The nanobody in this walk-through covered a surface of flavodoxin from Candidatus Bathyarchaeota archaeon BA1 made up of exposed strands, neighbouring helices and a loop rich in acidic residues. Every structure and every effect on binding described here was predicted by computation, not measured.

Target sequence: MKALVVYYSETGNTEKVAEAIASGLRTVAKRLDEEDAEFVVIGTPVHGGEPVEQVMDFIKKTAAKKAAVFWTCAENPGDTPEILERELRKRGIEVVGKLDIRVGRRPPTEDHLKRSKEFGESLLSRI

Starting nanobody: QVQLQESGGGLVQAGGSLRLSCAASGNILSRYSMGWYRQAPGKEREFVAAISRSGNTNYADSVKGRFTISRDNAKNTVYLQMNSLKPEDTAVYYCASISDKYWGQGTQVTVSS

Modelled complex:
């Protein structure tokens, strides 16, 4: 089973975390588009405690059978973790991992990126 | 009908360079992220590099700084520039879509000491 890391990013924080995850998972990170995979790692910045609409639209359309999710936020993810898991479960998609990266208003630190790569590595056995 | 065809493999001395090409048919490159994989005798196939449709890249740790993946959409071709080659880079190199739907037949790279 091949995997993709897909994300929405405006400031680049979610993109950098996605790239680190993809390094550990031995795949590529890319912006959301129509390309899909049987296993997807889905990343969102947190806006107002929620995932961005572009990510929610992807979840509604994906043919993936398994997913992992991650989010980047300043300090508080709000309802984002529960929303992501609930919407994927409604689609019958198994959620096999979650990663919470709290970056503040700064780029991800080396520690954030190390955790992200390790998260990606941990997913290799679940795909 | 061949969907992905690798070329550019061969015999090279350690420290040398090779450029692999992967010619795709149809709209494969416009639809899929692409990757290079390799398999040495007696080993499992391993990831080398990937490139998204928009040009984002990723590399295995063992090749970072030495290998560069690129794509030319006008020529419908993906490349792997391999520099500072080592004997442990010896393998059959495969081009594939990340989705695993399309695989090339492979090209042999042999790096002698």
């Amino acid at each position: 089973m091949k995997a993709l890391v897909v994300y929405y990013s405006e400031t680049g924080n979610t993109e950098k975390v996605a790239e680190a995850i993809a390094s550990g998972l031995r795949t590529v990170a890319k912006r959301l588009d129509e390309e899909d995979a049987e296993f997807v790692v889905i990343g969102t910045p947190v806006h107002g405690g929620e995932p961005v609409e572009q990510v929610m639209d992807f979840i509604k359309k994906t043919a993936a059978k398994k997913a992992a999710v991650f989010w980047t936020c300043a300090e508080n993810p709000g309802d984002t973790p529960e929303i992501l898991e609930r919407e994927l479960r409604k689609r019958g998609i198994e959620v096999v991992g979650k990663l919470d990266i709290r970056v503040g208003r700064r780029p991800p630190t080396e520690d954030h990126l190390k955790r992200s790569k390790e998260f990606g590595e941990s997913l290799l056995s679940r795909i | 009908q061949v969907q992905l065809q690798e070329s550019g493999g061969g015999l090279v001395q350690a420290g040398g360079s090779l450029r692999l090409s992967c010619a795709a048919s149809g709209n494969i490159l416009s639809r899929y992220s692409m990757g290079w994989y390799r398999q040495a005798p007696g080993k499992e196939r391993e990831f080398v590099a990937a490139i998204s449709r928009s040009g984002n890249t990723n590399y295995a740790d063992s090749v970072k700084g030495r290998f560069t993946i690129s794509r030319d959409n006008a020529k419908n071709t993906v490349y792997l520039q391999m520099n500072s080659l080592k004997p442990e880079d010896t393998a059959v190199y495969y081009c594939a879509s990340i989705s695993d739907k399309y695989w090339g037949q492979g090209t042999q790279v042999t790096v002698s000491s």

Residues are numbered sequentially along each chain, not by an antibody scheme. At the start, the binder's CDR1 hydrogen-bonded to target Glu35 through Ser33. In CDR2, Ser52 rested on target Val28, Arg53 formed salt bridges with target Asp33 and Glu34, and Asn58 hydrogen-bonded to the backbone of target Ala22 and Thr27. In CDR3, Ile98 and Asp100 lay against target Leu4 and Lys2, respectively. From the framework, Phe47 met target Arg26 and Asp61 paired with target Lys117. Each trial was built on the best design so far and compared with it.

Trial 1, T57V in CDR2, was predicted to boost binding and was kept. Threonine and valine both only grazed target Val28. Replacing a hydroxyl with a methyl may have suited that nonpolar neighbour, though no new contact appeared.

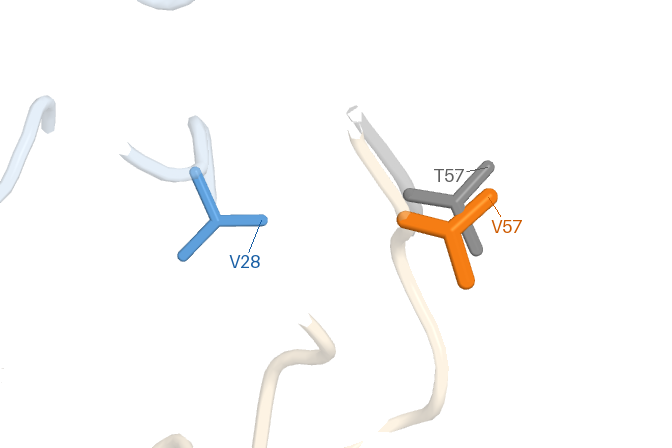
T57V beside target Val28, with the old side chain gray, the new one orange and target residues blue. In every panel, a dashed line is a polar contact in that particular model; only those that persist from model to model count as bonds in the text.

In trial 2, S99T in CDR3 left predicted binding essentially unchanged and was not adopted. Serine had brushed target Lys2, whereas threonine packed against target Leu4 and Ala37 and hydrogen-bonded to Glu35. The added contacts brought no clear benefit.

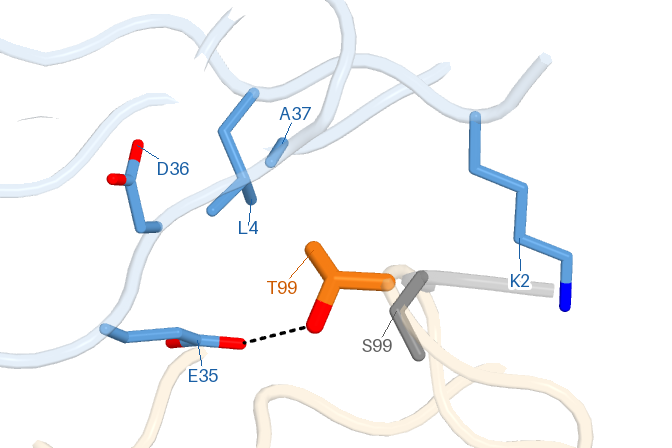
S99T with target Lys2, Leu4, Glu35, Asp36 and Ala37.

Trial 3 placed R31T in CDR1; predicted binding was weaker, so arginine stayed. Both residues made only marginal contact with target Glu35. The contacts do not explain the loss, although arginine may have offered longer-range attraction to the acidic loop.

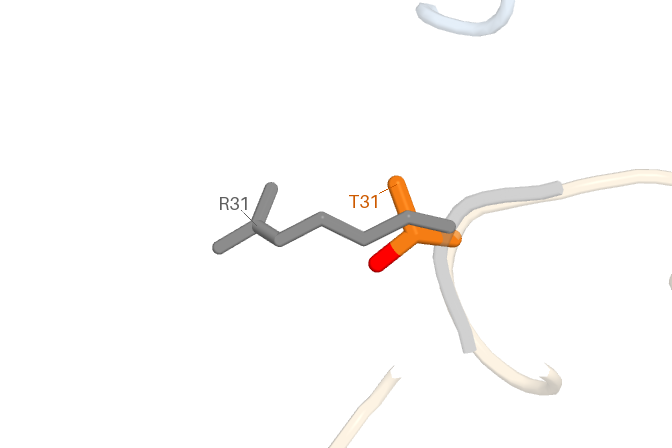
R31T, with no target residue close enough to be drawn.

I98L in CDR3, trial 4, was predicted to diminish binding and was dropped. Isoleucine had packed against target Leu4, and leucine reached both Leu4 and Val28. Since the two are similarly hydrophobic, isoleucine's branch near the backbone may have mattered more than the extra contact.

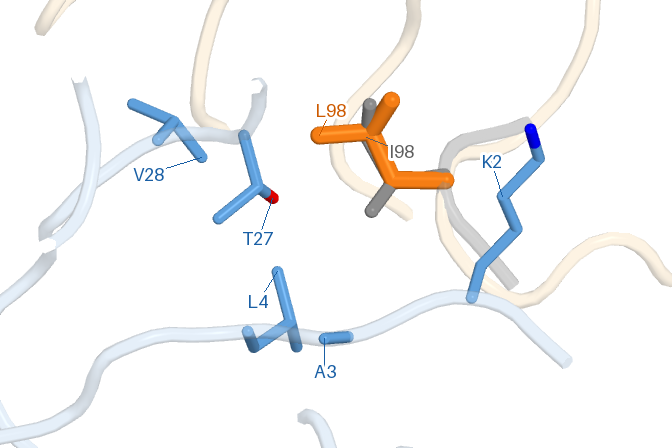
I98L with target Lys2, Ala3, Leu4, Thr27 and Val28.

With S99R in trial 5, predicted binding was much weaker, and the substitution was rejected. Serine had been tolerated near target Lys2, but the arginine variant could not be placed reliably on the target. A long, positive side chain may have been crowded there or repelled by the lysine.

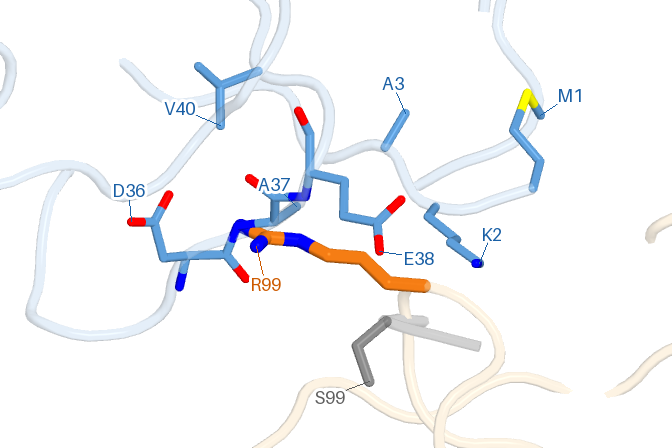
S99R laid onto the earlier design's pose, with target residues including Lys2, Asp36, Ala37 and Glu38.

Trial 6, N56L in CDR2, was predicted to weaken binding sharply and was discarded. Asparagine had lightly touched target Tyr7, Val28, Ala29 and Lys30; with leucine, no dependable complex emerged. The site may need a polar residue, or asparagine may have supported the loop's turn.

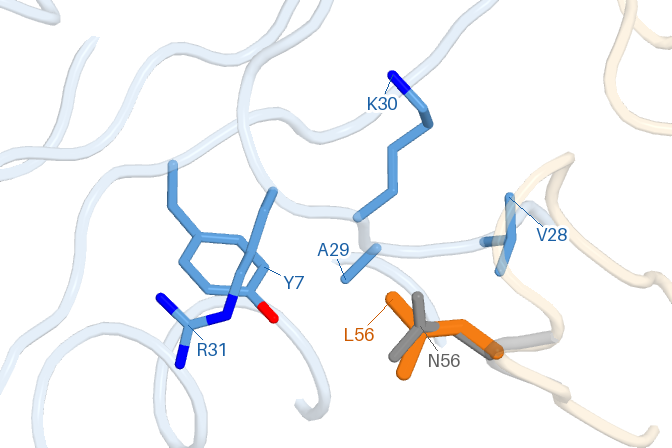
N56L laid onto the earlier design's pose, with target Tyr7, Val28, Ala29, Lys30 and Arg31.

Trial 7 combined Y32F/S99T, in CDR1 and CDR3. Predicted binding was improved, and both were carried forward. Position 32 skimmed target Glu35 before and after, position 99 traded its light touch on target Lys2 for packing against Ala37, and binder Arg53 gained packing against target Glu34. Because S99T alone had been neutral, the gain presumably came from Y32F or from the pairing.

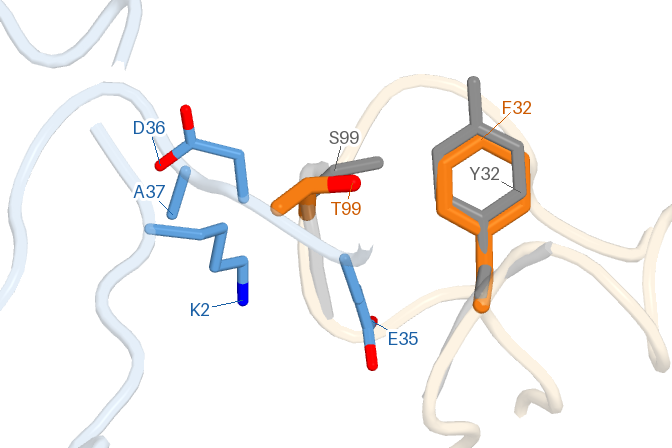
Y32F/S99T with target Lys2, Glu35, Asp36 and Ala37.

For F32A/I98L in trial 8, predicted binding was greatly reduced, and neither was kept. Position 32 stayed at the fringe of target Glu35, while leucine replaced isoleucine's faint contacts with packing on target Leu4 and Val28. Binder Ser97 and Asp100 gained backbone hydrogen bonds with target Lys2, but binder Arg53 lost its packing on Glu34. I98L had been unfavourable alone and probably contributed; alanine's share was not isolated.

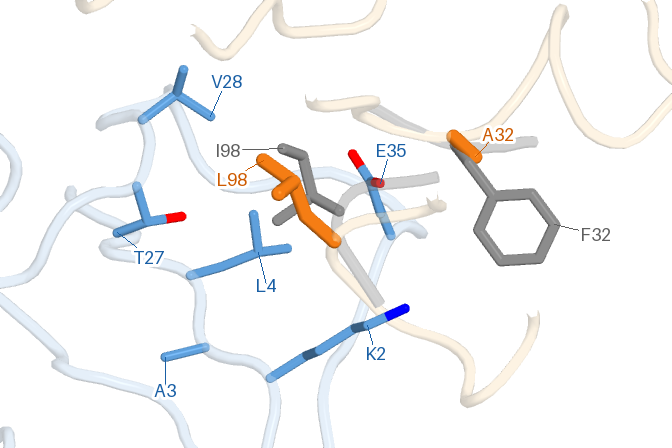
F32A/I98L with target residues including Leu4, Val28 and Glu35.

Trial 9 changed the same positions with F32R/I98W. The pair was predicted to diminish binding severely and was set aside. The light contacts of Phe32 with target Glu35, and of Ile98 with target Lys2, Ala3, Leu4 and Thr27, gave way to an uncertain binding mode. Tryptophan may have been too bulky, but either substitution could have been responsible.

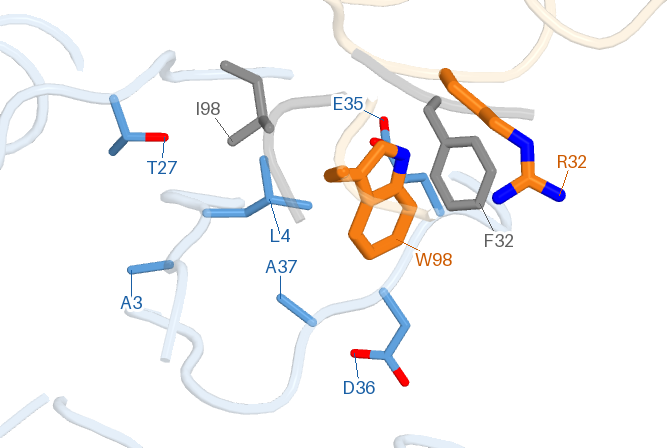
F32R/I98W laid onto the earlier design's pose, with target residues including Leu4, Thr27 and Glu35.

In trial 10, D100R/K101N in CDR3 was predicted to strengthen binding, and both joined the best design so far. Aspartate had packed against target Lys2, whereas arginine only brushed Lys2 and Asp36. Lys101 had lacked a steady contact, and asparagine just reached target Lys2. Binder Asn58 also picked up packing on target Ser23. Removing an acid near Asp36 or a base near Lys2 might have helped, but the two effects were not separated.

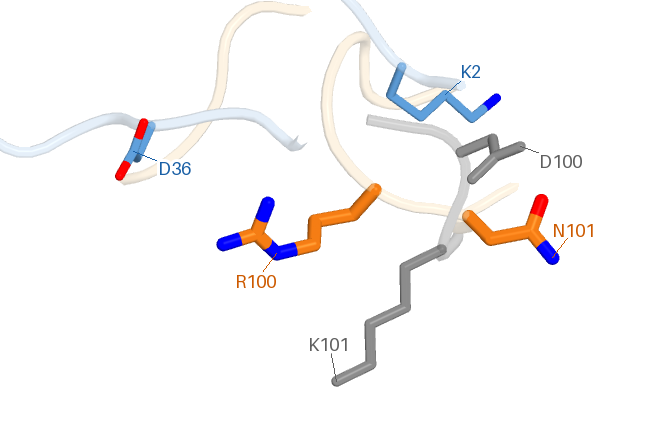
D100R/K101N with target Lys2 and Asp36.

After T99S/R100G in trial 11, predicted binding was about the same, so the design stood. Serine preserved threonine's packing on target Leu4 and Ala37 and its hydrogen bond to Glu35. Glycine retained only a slight contact with target Lys2, and binder Asn58 lost its packing on Ser23. Neither the threonine methyl nor the arginine side chain appeared essential.

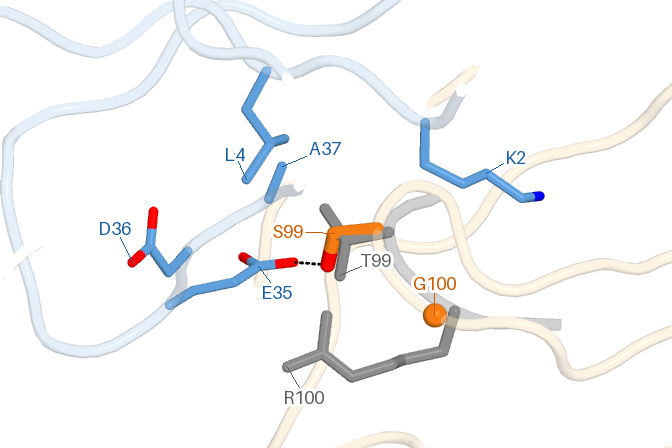
T99S/R100G with target Lys2, Leu4, Glu35, Asp36 and Ala37.

Trial 12 reversed a charge in CDR2 with R53D. Predicted binding was stronger, and aspartate was retained. Arginine's salt bridges to target Asp33 and Glu34 were replaced by one to target Lys30, and binder Thr99 gained packing on target Glu35 and Asp36. Aspartate also sat near the like charges of target Asp33 and Glu35, a cost that the new contacts apparently outweighed.

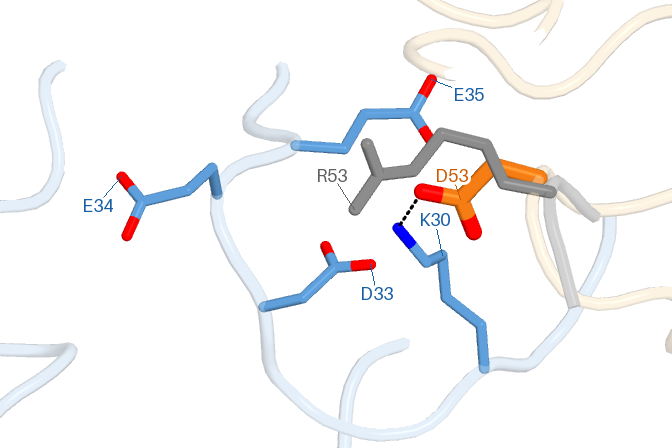
R53D with target Lys30, Asp33, Glu34 and Glu35.

S52T/R100P, in CDR2 and CDR3, made up trial 13; predicted binding was far weaker, and both were rejected. Ser52 had fitted against target Val28 and Lys30, and Arg100 had grazed target Lys2 and Asp36, but the variant had no trustworthy pose. Threonine may have crowded a snug site, or proline may have distorted CDR3.

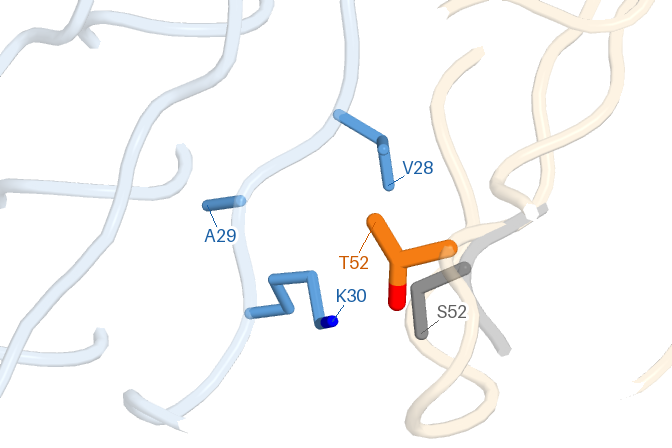
S52T laid onto the earlier design's pose, with target Val28, Ala29 and Lys30.

Trial 14, D53Y, was predicted to weaken binding, so aspartate remained. Tyrosine gave up the salt bridge to target Lys30 and found no steady partner. Relief from the nearby acids seemingly did not make up for the lost ion pair.

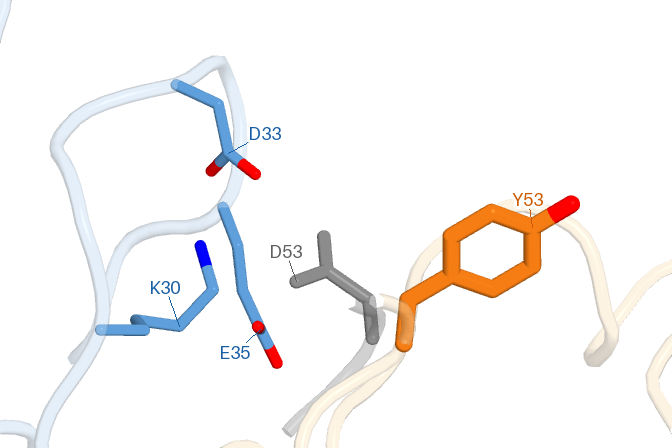
D53Y with target Lys30, Asp33 and Glu35.

Predicted binding was effectively unchanged by R100K in trial 15, and arginine stayed. In place of arginine's glancing contacts with target Lys2 and Asp36, lysine made a backbone hydrogen bond with Lys2. The swap conserved the charge at what seemed a tolerant position.

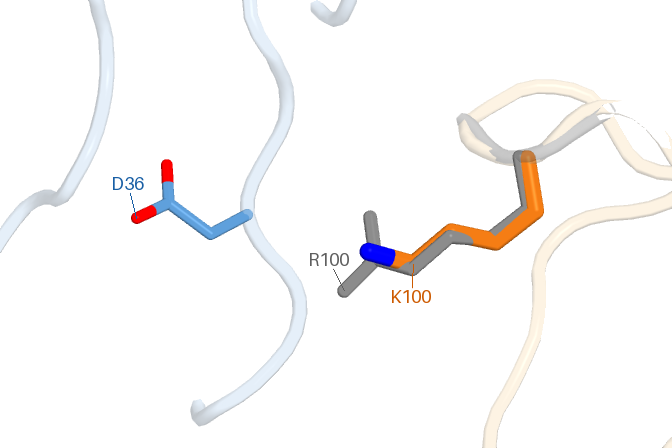
R100K beside target Asp36.

Trial 16 introduced D53H/N56D into CDR2, where predicted binding was reduced; neither was kept. Histidine hydrogen-bonded to target Lys30 and Asp33 and packed against Lys30 and Glu35, but the salt bridge was gone. Position 56 went from scattered light contacts to packing on target Lys30, with its new charge close to target Glu15. The lost ion pair, the added repulsion or both could account for the decline.

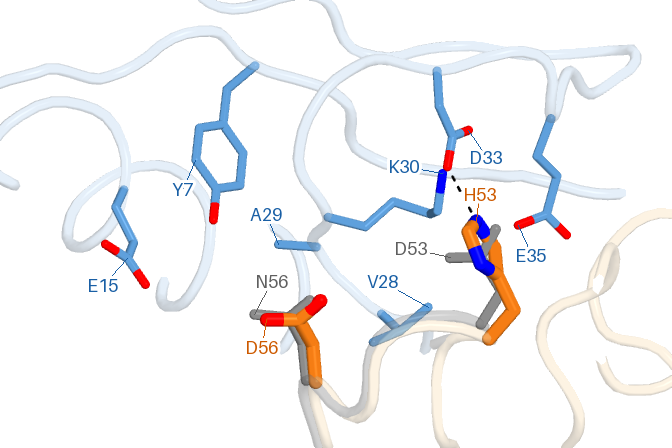
D53H/N56D with target residues including Glu15, Lys30, Asp33 and Glu35.

In trial 17, A50S/I98T, in CDR2 and CDR3, was predicted to diminish binding markedly and was discarded. Ala50 had just touched target Thr27 and Val28, and Ile98 target Lys2, Ala3 and Thr27. The variant yielded no credible placement. Both substitutions put hydroxyls on nonpolar side chains, which may have been costly to bury.

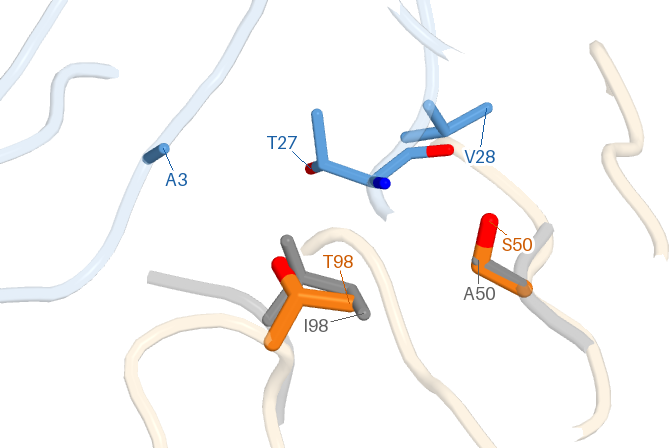
A50S/I98T laid onto the earlier design's pose, with target Ala3, Thr27 and Val28.

With V57T/I98S in trial 18, predicted binding was greatly reduced, and the pair was dropped. Position 57 lost its slight contact with target Val28. Ser98 left isoleucine's neighbours for target Met1 and a hydrogen bond to Glu35, and binder Ser33, Tyr37 and Ser97 also engaged Met1. Meanwhile, binder Thr99 lost its packing on target Leu4 and its hydrogen bond to Glu35, and binder Ser52 its packing on Lys30. The interface seems to have rearranged; undoing the favourable T57V may also have contributed.

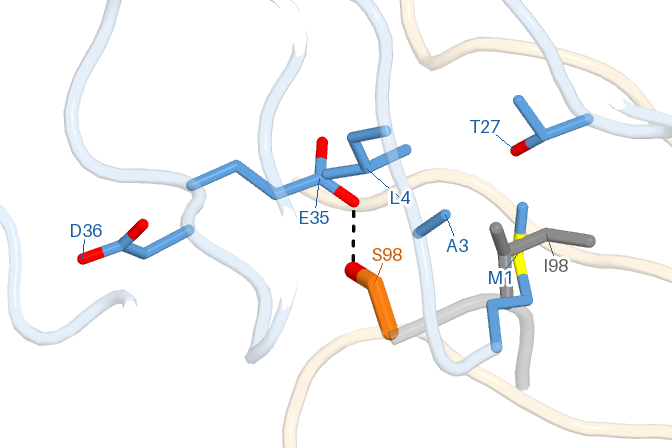
I98S with target residues including Met1, Leu4, Thr27 and Glu35.

Trial 19, F32N in CDR1, left predicted binding much as it was, and phenylalanine stayed. Both residues only skirted target Glu35. An aromatic ring therefore seemed unnecessary here, and the contacts leave the earlier gain with Y32F/S99T largely unexplained.

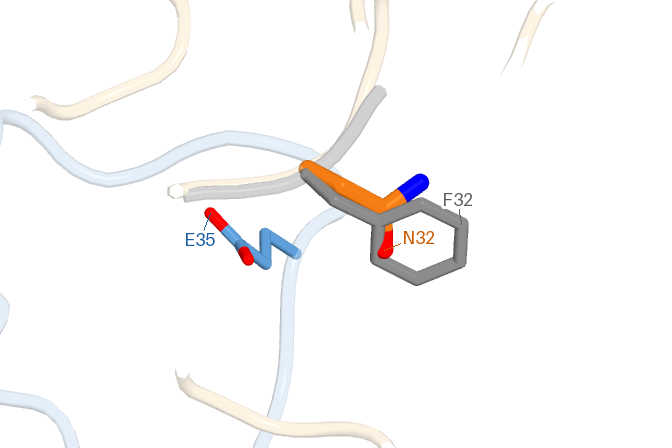
F32N beside target Glu35.

The best design overall was the one from trial 12, carrying Y32F/R53D/T57V/S99T/D100R/K101N. Its predicted binding was much stronger than that of the starting nanobody, and its interface was modelled with confidence.

Final nanobody: QVQLQESGGGLVQAGGSLRLSCAASGNILSRFSMGWYRQAPGKEREFVAAISDSGNVNYADSVKGRFTISRDNAKNTVYLQMNSLKPEDTAVYYCASITRNYWGQGTQVTVSS

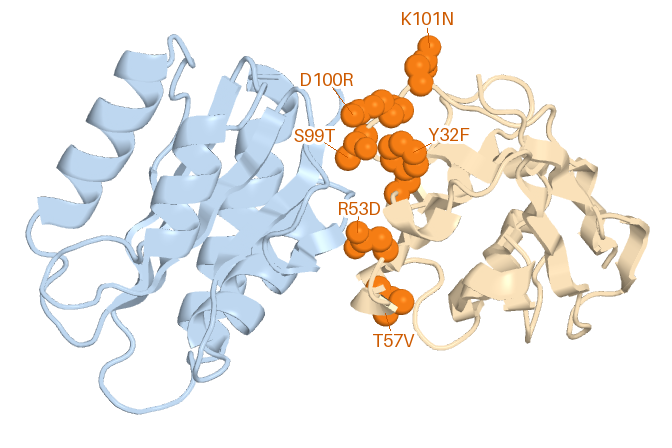
The final complex, with the target pale blue, the binder pale orange and side chains that differ from the start as orange spheres.

Against this target, the predictions favoured an acid at binder position 53 to pair with target Lys30, and a small hydroxyl residue at 99 to pack against target Leu4 and Ala37 and hydrogen-bond to Glu35. They also favoured nonpolar, beta-branched residues at 57 and 98, valine and isoleucine respectively, despite their light contacts. The rest of the interface was carried by binder Ser33 at target Glu35, Phe47 at Arg26, Ser52 at Val28 and Lys30, Asn58 at Ala22, Ser23 and Thr27, and Asp61 at Lys117. Of these five, only Ser52 was varied, and never alone.

Binder position 32 accepted phenylalanine or asparagine, and position 100 accepted arginine, lysine or, alongside T99S, glycine. The predictions favoured keeping binder Arg31 and Asn56, and avoiding arginine at 99, leucine at 56 or 98, and tyrosine at 53. Polar or bulky residues at 98, and the changes at 50 and 52, call for caution, although they were tried only in pairs.